The target was a DUF1311 domain-containing protein from Pseudomonadota, with the sequence: MRTLVLSIFAATACLSTQAFAASNDGTPSERQLRAECSYDATGVKECLQRKQRDSKANLEQAEEKARKTIARWDEDSKYIRITGARLSASNTAFAEYRDAQCAFASSLGGGAIGNALEMRRLACIAELNNRRADQLRDAVSDLPLK

The starting design was a 94-residue minibinder: MADSARDRFSPRQLEDLRRKLEAVARTGTPAGRLYREALEAARDPEELGDLLPDEAEAFEGARDLEQLEQVAANYYRDLGGEIRRRIRRFRRRR

The site comprised target residues R31 to K45 and a second stretch from G111 to R120, each part helix and part loop. Binder helix 5 spanned both. Its Q67, V71, N74 and Y75 lay along target S38 to V44, D78 hydrogen-bonded to target V44 and N115, and L79 and E82 faced the second stretch.

All structures here were computed, and each outcome reflects a prediction about the interface rather than a measured affinity. Each candidate carried one replacement in the parent sequence, meaning the best binder design up to that point.

## Candidate 1: L79Q

L79Q gave a poorer predicted binder. The leucine had rested against target A116 and M119, whereas the glutamine variant could not be placed with confidence. A polar amide probably suited this nonpolar patch less well.

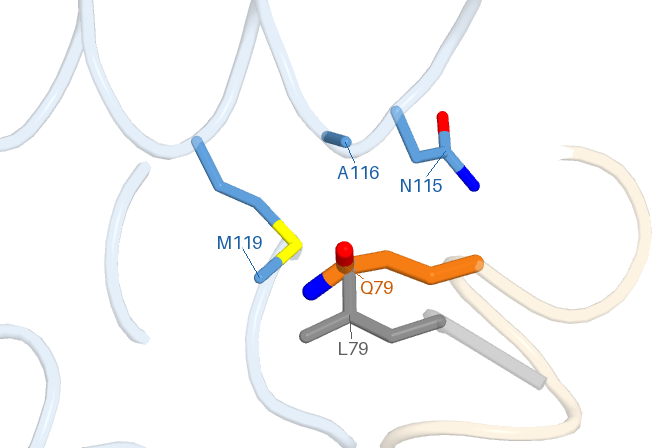
L79Q beside target N115, A116 and M119, with the old side chain in gray, the new one in orange and target residues in blue. Here and below, any dashes link polar atoms that lie close in one sampled model; only those that persist from model to model count as bonds in the text.

## Candidate 2: E82Y

E82Y left predicted binding about the same and was not kept. Glutamate had touched target A112 and I113 and hydrogen-bonded to the I113 backbone, while tyrosine lay against A112 and A116. Binder R77 gained a hydrogen bond to the target T42 backbone, and binder D78 lost its side-chain bond to target N115. These gains and losses may have cancelled.

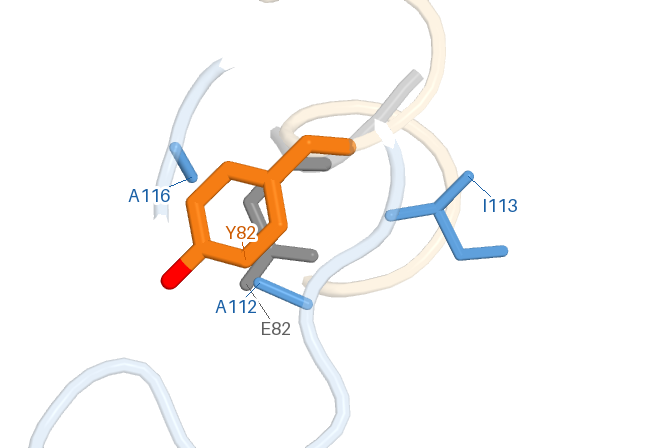
E82Y with target A112, I113 and A116.

## Candidate 3: R26K

R26K was computed to be roughly neutral, and the parent sequence was retained. Neither residue at this helix 1 position made steady contact with the target. The modelled pose shifted, for reasons the contacts did not reveal.

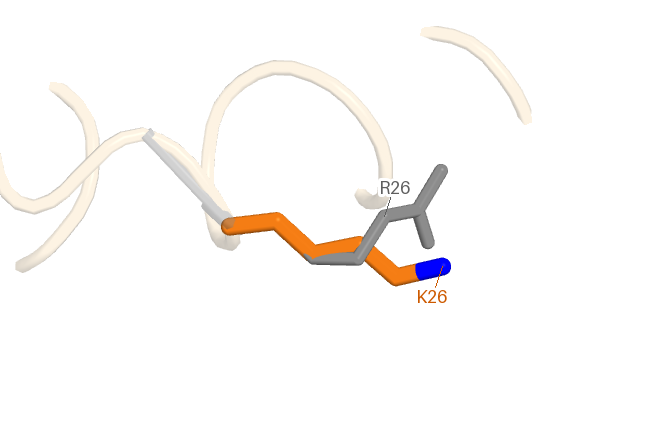
R26K, with the old binder laid onto the new pose and no target residue near enough to draw.

## Candidate 4: V71A

V71A was superior by the score and entered the parent sequence. Valine had contacted target S38 and Y39, and alanine reached only Y39. Along the same helix, however, Q70 now met target Y39, Y75 hydrogen-bonded to target S38, and R77 bonded to the target T42 backbone. The smaller side chain may have let its neighbors settle against the target.

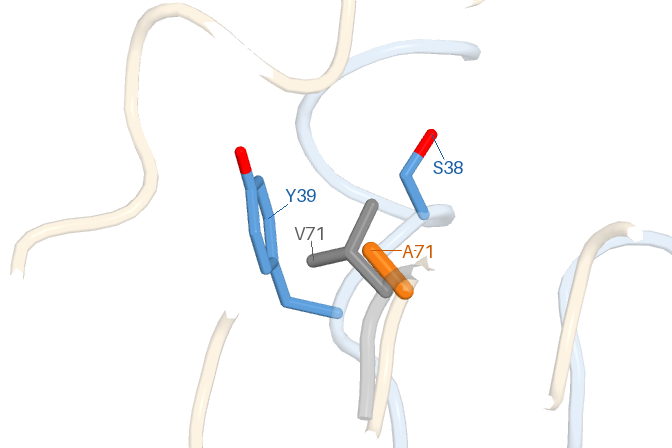
V71A with target S38 and Y39.

## Candidate 5: E82A

With E82A, predicted binding was far weaker. Glutamate had contacted target A112 and hydrogen-bonded to the I113 backbone, and no reliable arrangement emerged without it. A methyl group presumably supplied neither that bond nor the broad surface of tyrosine.

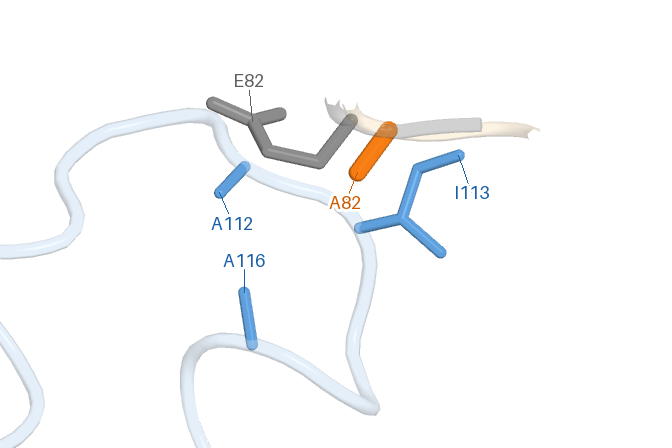
E82A with target A112, I113 and A116.

## Candidate 6: E82Q

E82Q was far less likely to bind, by the model. Its placement was uncertain even though glutamine nearly matches glutamate in size, so the carboxylate may have been the better partner for the target I113 backbone. Charge was not a complete explanation, since neutral tyrosine had been tolerated in the earlier parent sequence.

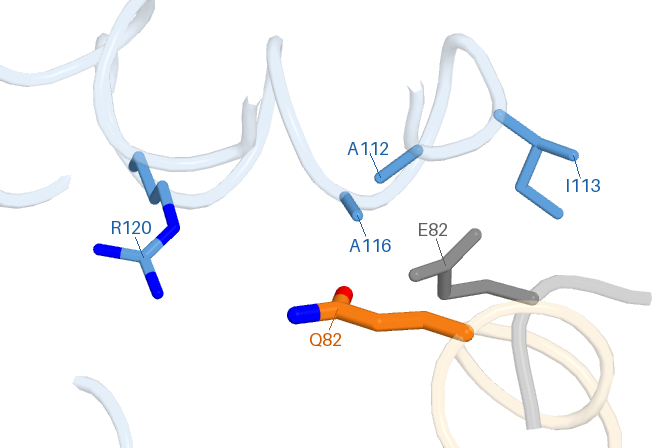
E82Q with target A112, I113, A116 and R120.

## Candidate 7: R85Q

R85Q, farther along helix 5, was inferior by the score. Arginine had leaned on target I113, which glutamine only grazed, and binder E82 lost its hydrogen bond to the I113 backbone. The longer side chain may have both covered the isoleucine and steadied the nearby glutamate.

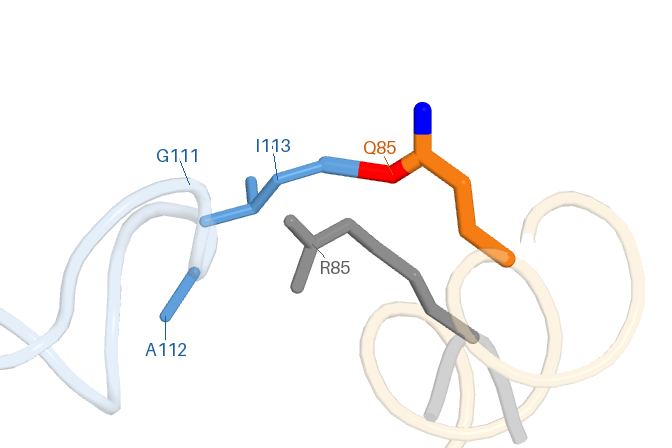
R85Q with target G111, A112 and I113.

## Candidate 8: A58G

A58G, in helix 4, produced a better predicted binder and was carried forward. The backbone hydrogen bond from this position to target Y39 persisted. Binder E57 gained a salt bridge with target R34, binder D78 reached target K45, and binder R8 no longer sat near the like-charged target R31. Removing the methyl group plausibly allowed a small adjustment that paired charges better.

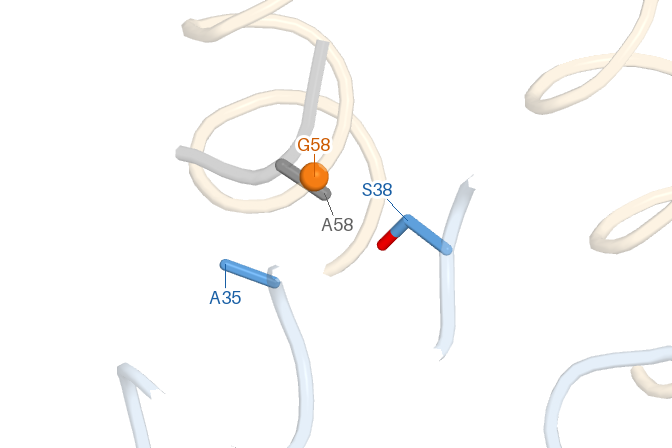
A58G with target A35 and S38.

## Candidate 9: L79Q

Repeated in the updated parent sequence, L79Q was computed to be highly unfavorable. Leucine's contacts with target A116 and M119 again gave way to an uncertain complex, which reinforced the case for a hydrophobic residue here.

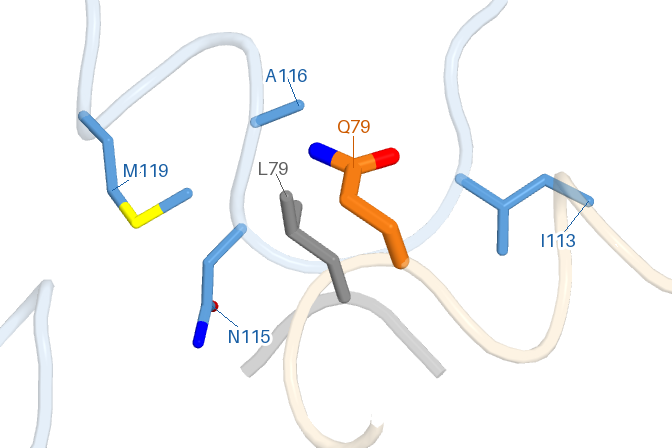
L79Q with target I113, N115, A116 and M119.

## Candidate 10: Q70D

Q70D, in helix 5, made predicted binding much weaker. Glutamine had lain against target Y39, and the variant had no dependable placement. Aspartate is shorter and negatively charged, so it may have covered the ring poorly or been repelled by target D40.

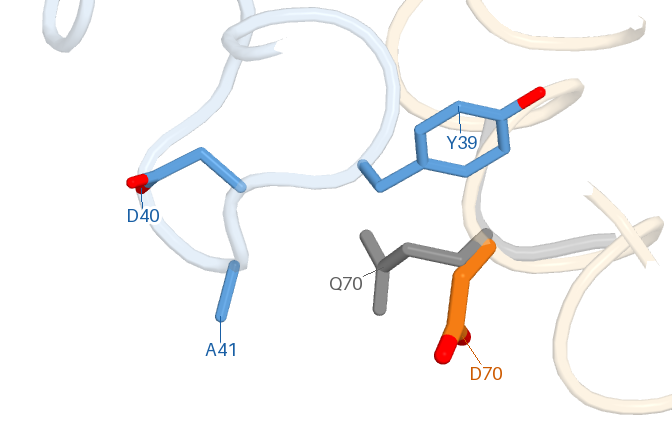
Q70D laid onto the earlier design's pose, with target Y39, D40 and A41.

## Candidate 11: G58R

The G58R candidate was a far poorer predicted binder. Glycine had bonded to target Y39 through its backbone, but with arginine the model could not settle on a binding mode. Together with the advantage of glycine over alanine, this suggested little room for a side chain.

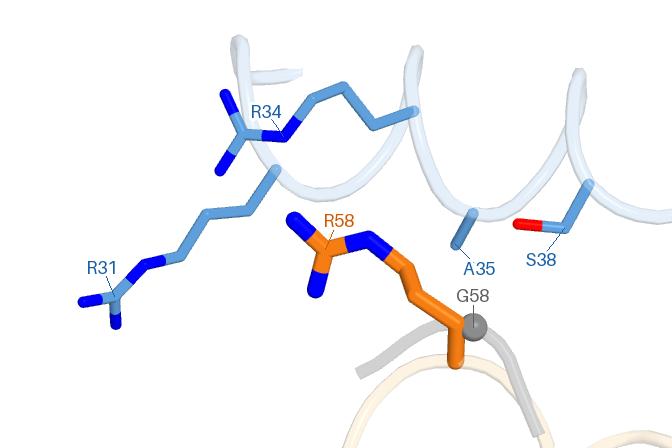
G58R with target R31, R34, A35 and S38.

## Candidate 12: N74T

By the score, N74T was greatly inferior. Asparagine had hydrogen-bonded to the backbone of target S38 and D40 and touched G43 and V44, whereas the threonine complex was poorly defined. The shorter, branched side chain probably could not reproduce the amide's bonding geometry.

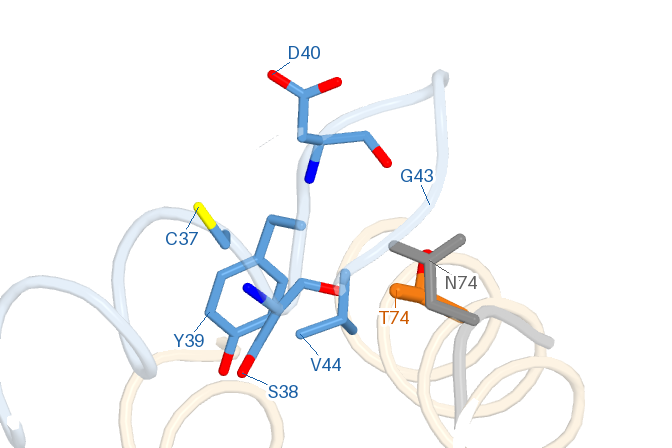
N74T laid onto the earlier design's pose, with target S38, Y39, D40, G43 and V44.

## Candidate 13: F59S

F59S, in helix 4, left the design much less likely to bind, by the model. No trustworthy placement was found, although phenylalanine had only brushed target Y39. Interface contacts did not explain so large an effect; the ring may have supported the binder's own fold.

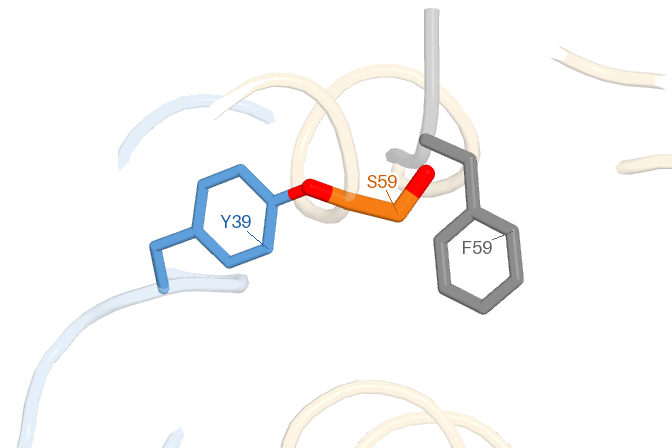
F59S with target Y39.

## Candidate 14: D78K

D78K was computed to be strongly unfavorable. Aspartate had hydrogen-bonded to the backbone of target V44 and K45, while its own backbone bonded to target N115. The lysine variant could not be positioned reliably. Its ammonium group cannot accept hydrogen bonds from backbone NH groups and may also have repelled K45.

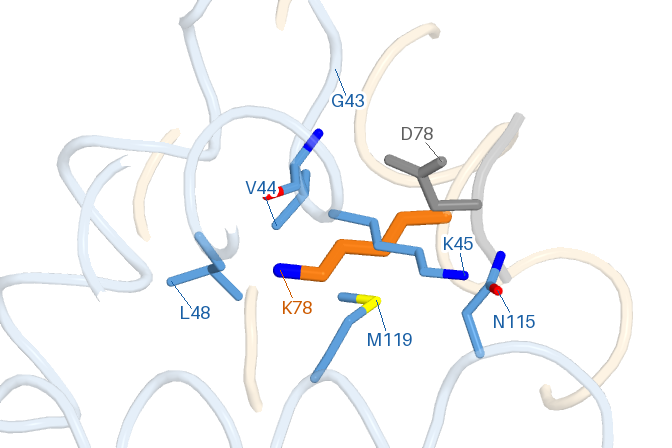
D78K laid onto the earlier design's pose, with target G43, V44, K45 and N115.

## Candidate 15: D3N

D3N was about equivalent by the score and was not adopted. Neither residue at this loop position held a steady target contact. Binder N74 lost its contact with target V44, at no evident cost.

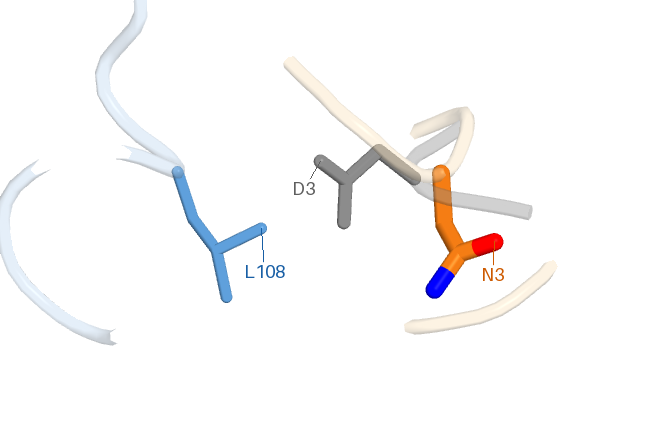
D3N with target L108.

## Candidate 16: A62W

Predicted binding was far weaker after the loop replacement A62W. Tryptophan kept alanine's contact and backbone hydrogen bond with target Y39. Binder D54 gained a salt bridge with target R120, and binder E55 met target A116 and R120. In helix 5, however, Y75 lost its hydrogen bond to target S38, and D78 lost its packing against target K45 and its backbone bond to target N115. The bulky ring may have shifted the binder, trading central contacts for less useful peripheral ones.

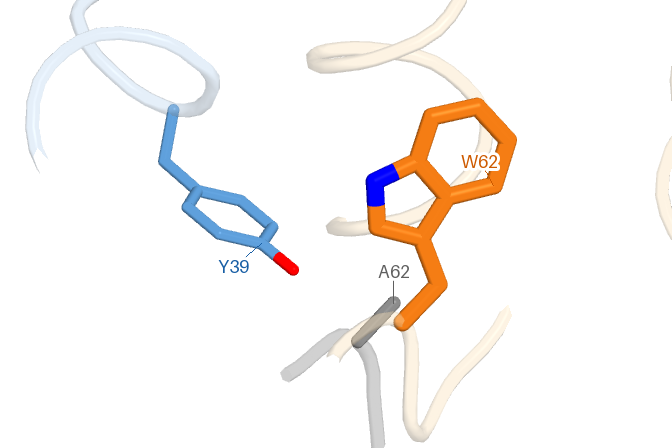
A62W with target Y39.

## Candidate 17: D78E

D78E yielded a far better predicted binder, which became the parent sequence. Glutamate kept the hydrogen bonds to the backbone of target V44 and K45, nestled against G43, V44 and N115, and bonded to N115 through both side chain and backbone. Binder Q70 reached target A41, and binder L79 reached target N115. The backbones of binder G58, G61 and A62 released target Y39, with G58 bonding to target S38 instead. The extra methylene probably let the carboxylate bridge the two stretches of the site more comfortably.

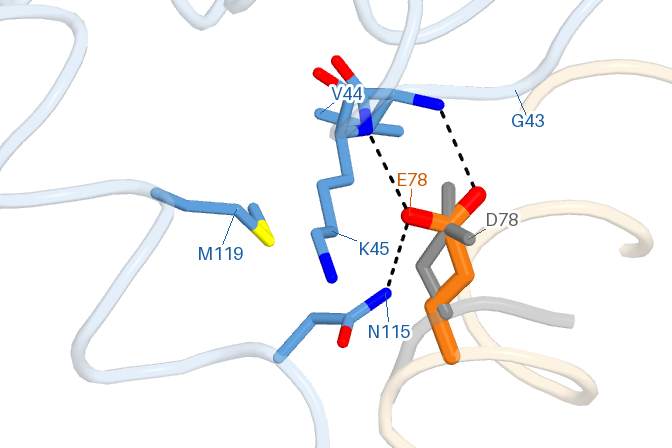
D78E with target G43, V44, K45, N115 and M119.

## Candidate 18: A71V

A71V, which restored the original valine, was computed to be favorable and was kept. Both residues contacted target S38 and Y39. Binder D54 gained a salt bridge with target R120, while binder G58 lost its bond to target S38 and binder Q70 left target A41. The backbone of binder E78 still bonded to target N115, though no longer to its backbone. These changes did not clearly explain the reversal of candidate 4, but A58G and D78E may have altered the space available at position 71.

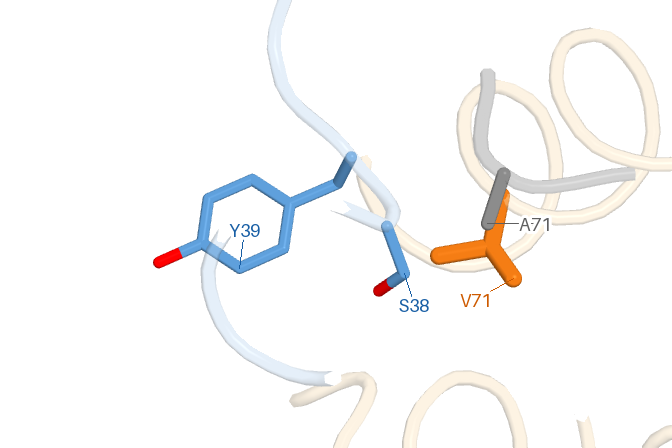
A71V with target S38 and Y39.

## The resulting design

The best design overall was candidate 18: MADSARDRFSPRQLEDLRRKLEAVARTGTPAGRLYREALEAARDPEELGDLLPDEAEGFEGARDLEQLEQVAANYYRELGGEIRRRIRRFRRRR

It differed from the start only by A58G and D78E, yet it was a far better predicted binder, with a confidently modelled interface.

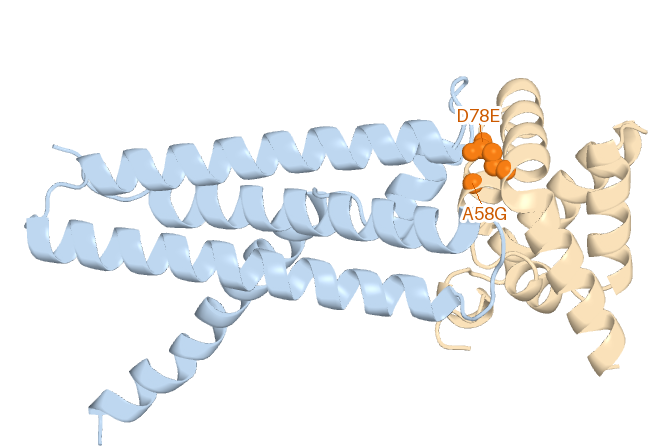
The whole final complex, with the target in pale blue, the binder in pale orange and the side chains that differ from the start as orange spheres.

The predictions favored a binder whose helix 5 joined both stretches of the site, with polar side chains bonding to the target backbone. Glutamate was preferred at binder position 78 for target V44 and K45, and asparagine at 74 for target S38 and D40. Glutamate at 82 engaged target I113 alongside the long side chain of binder R85, although tyrosine at 82 was comparable in the starting design. Nonpolar contact came from binder L79 on target A116 and M119, binder Q70 on target Y39, and binder Y75, which was never varied, on target S38 and V44. Position 71 suited alanine or valine, depending on the surrounding sequence.

Outside that helix, the predictions favored glycine at 58, phenylalanine at 59 and alanine at 62, and were indifferent to conservative replacements at 3 and 26. They disfavored bulk at 58 or 62, a polar residue at 59 or 79, a positive charge at 78, alanine or glutamine at 82, and the shorter side chains tried at 70, 74 and 85.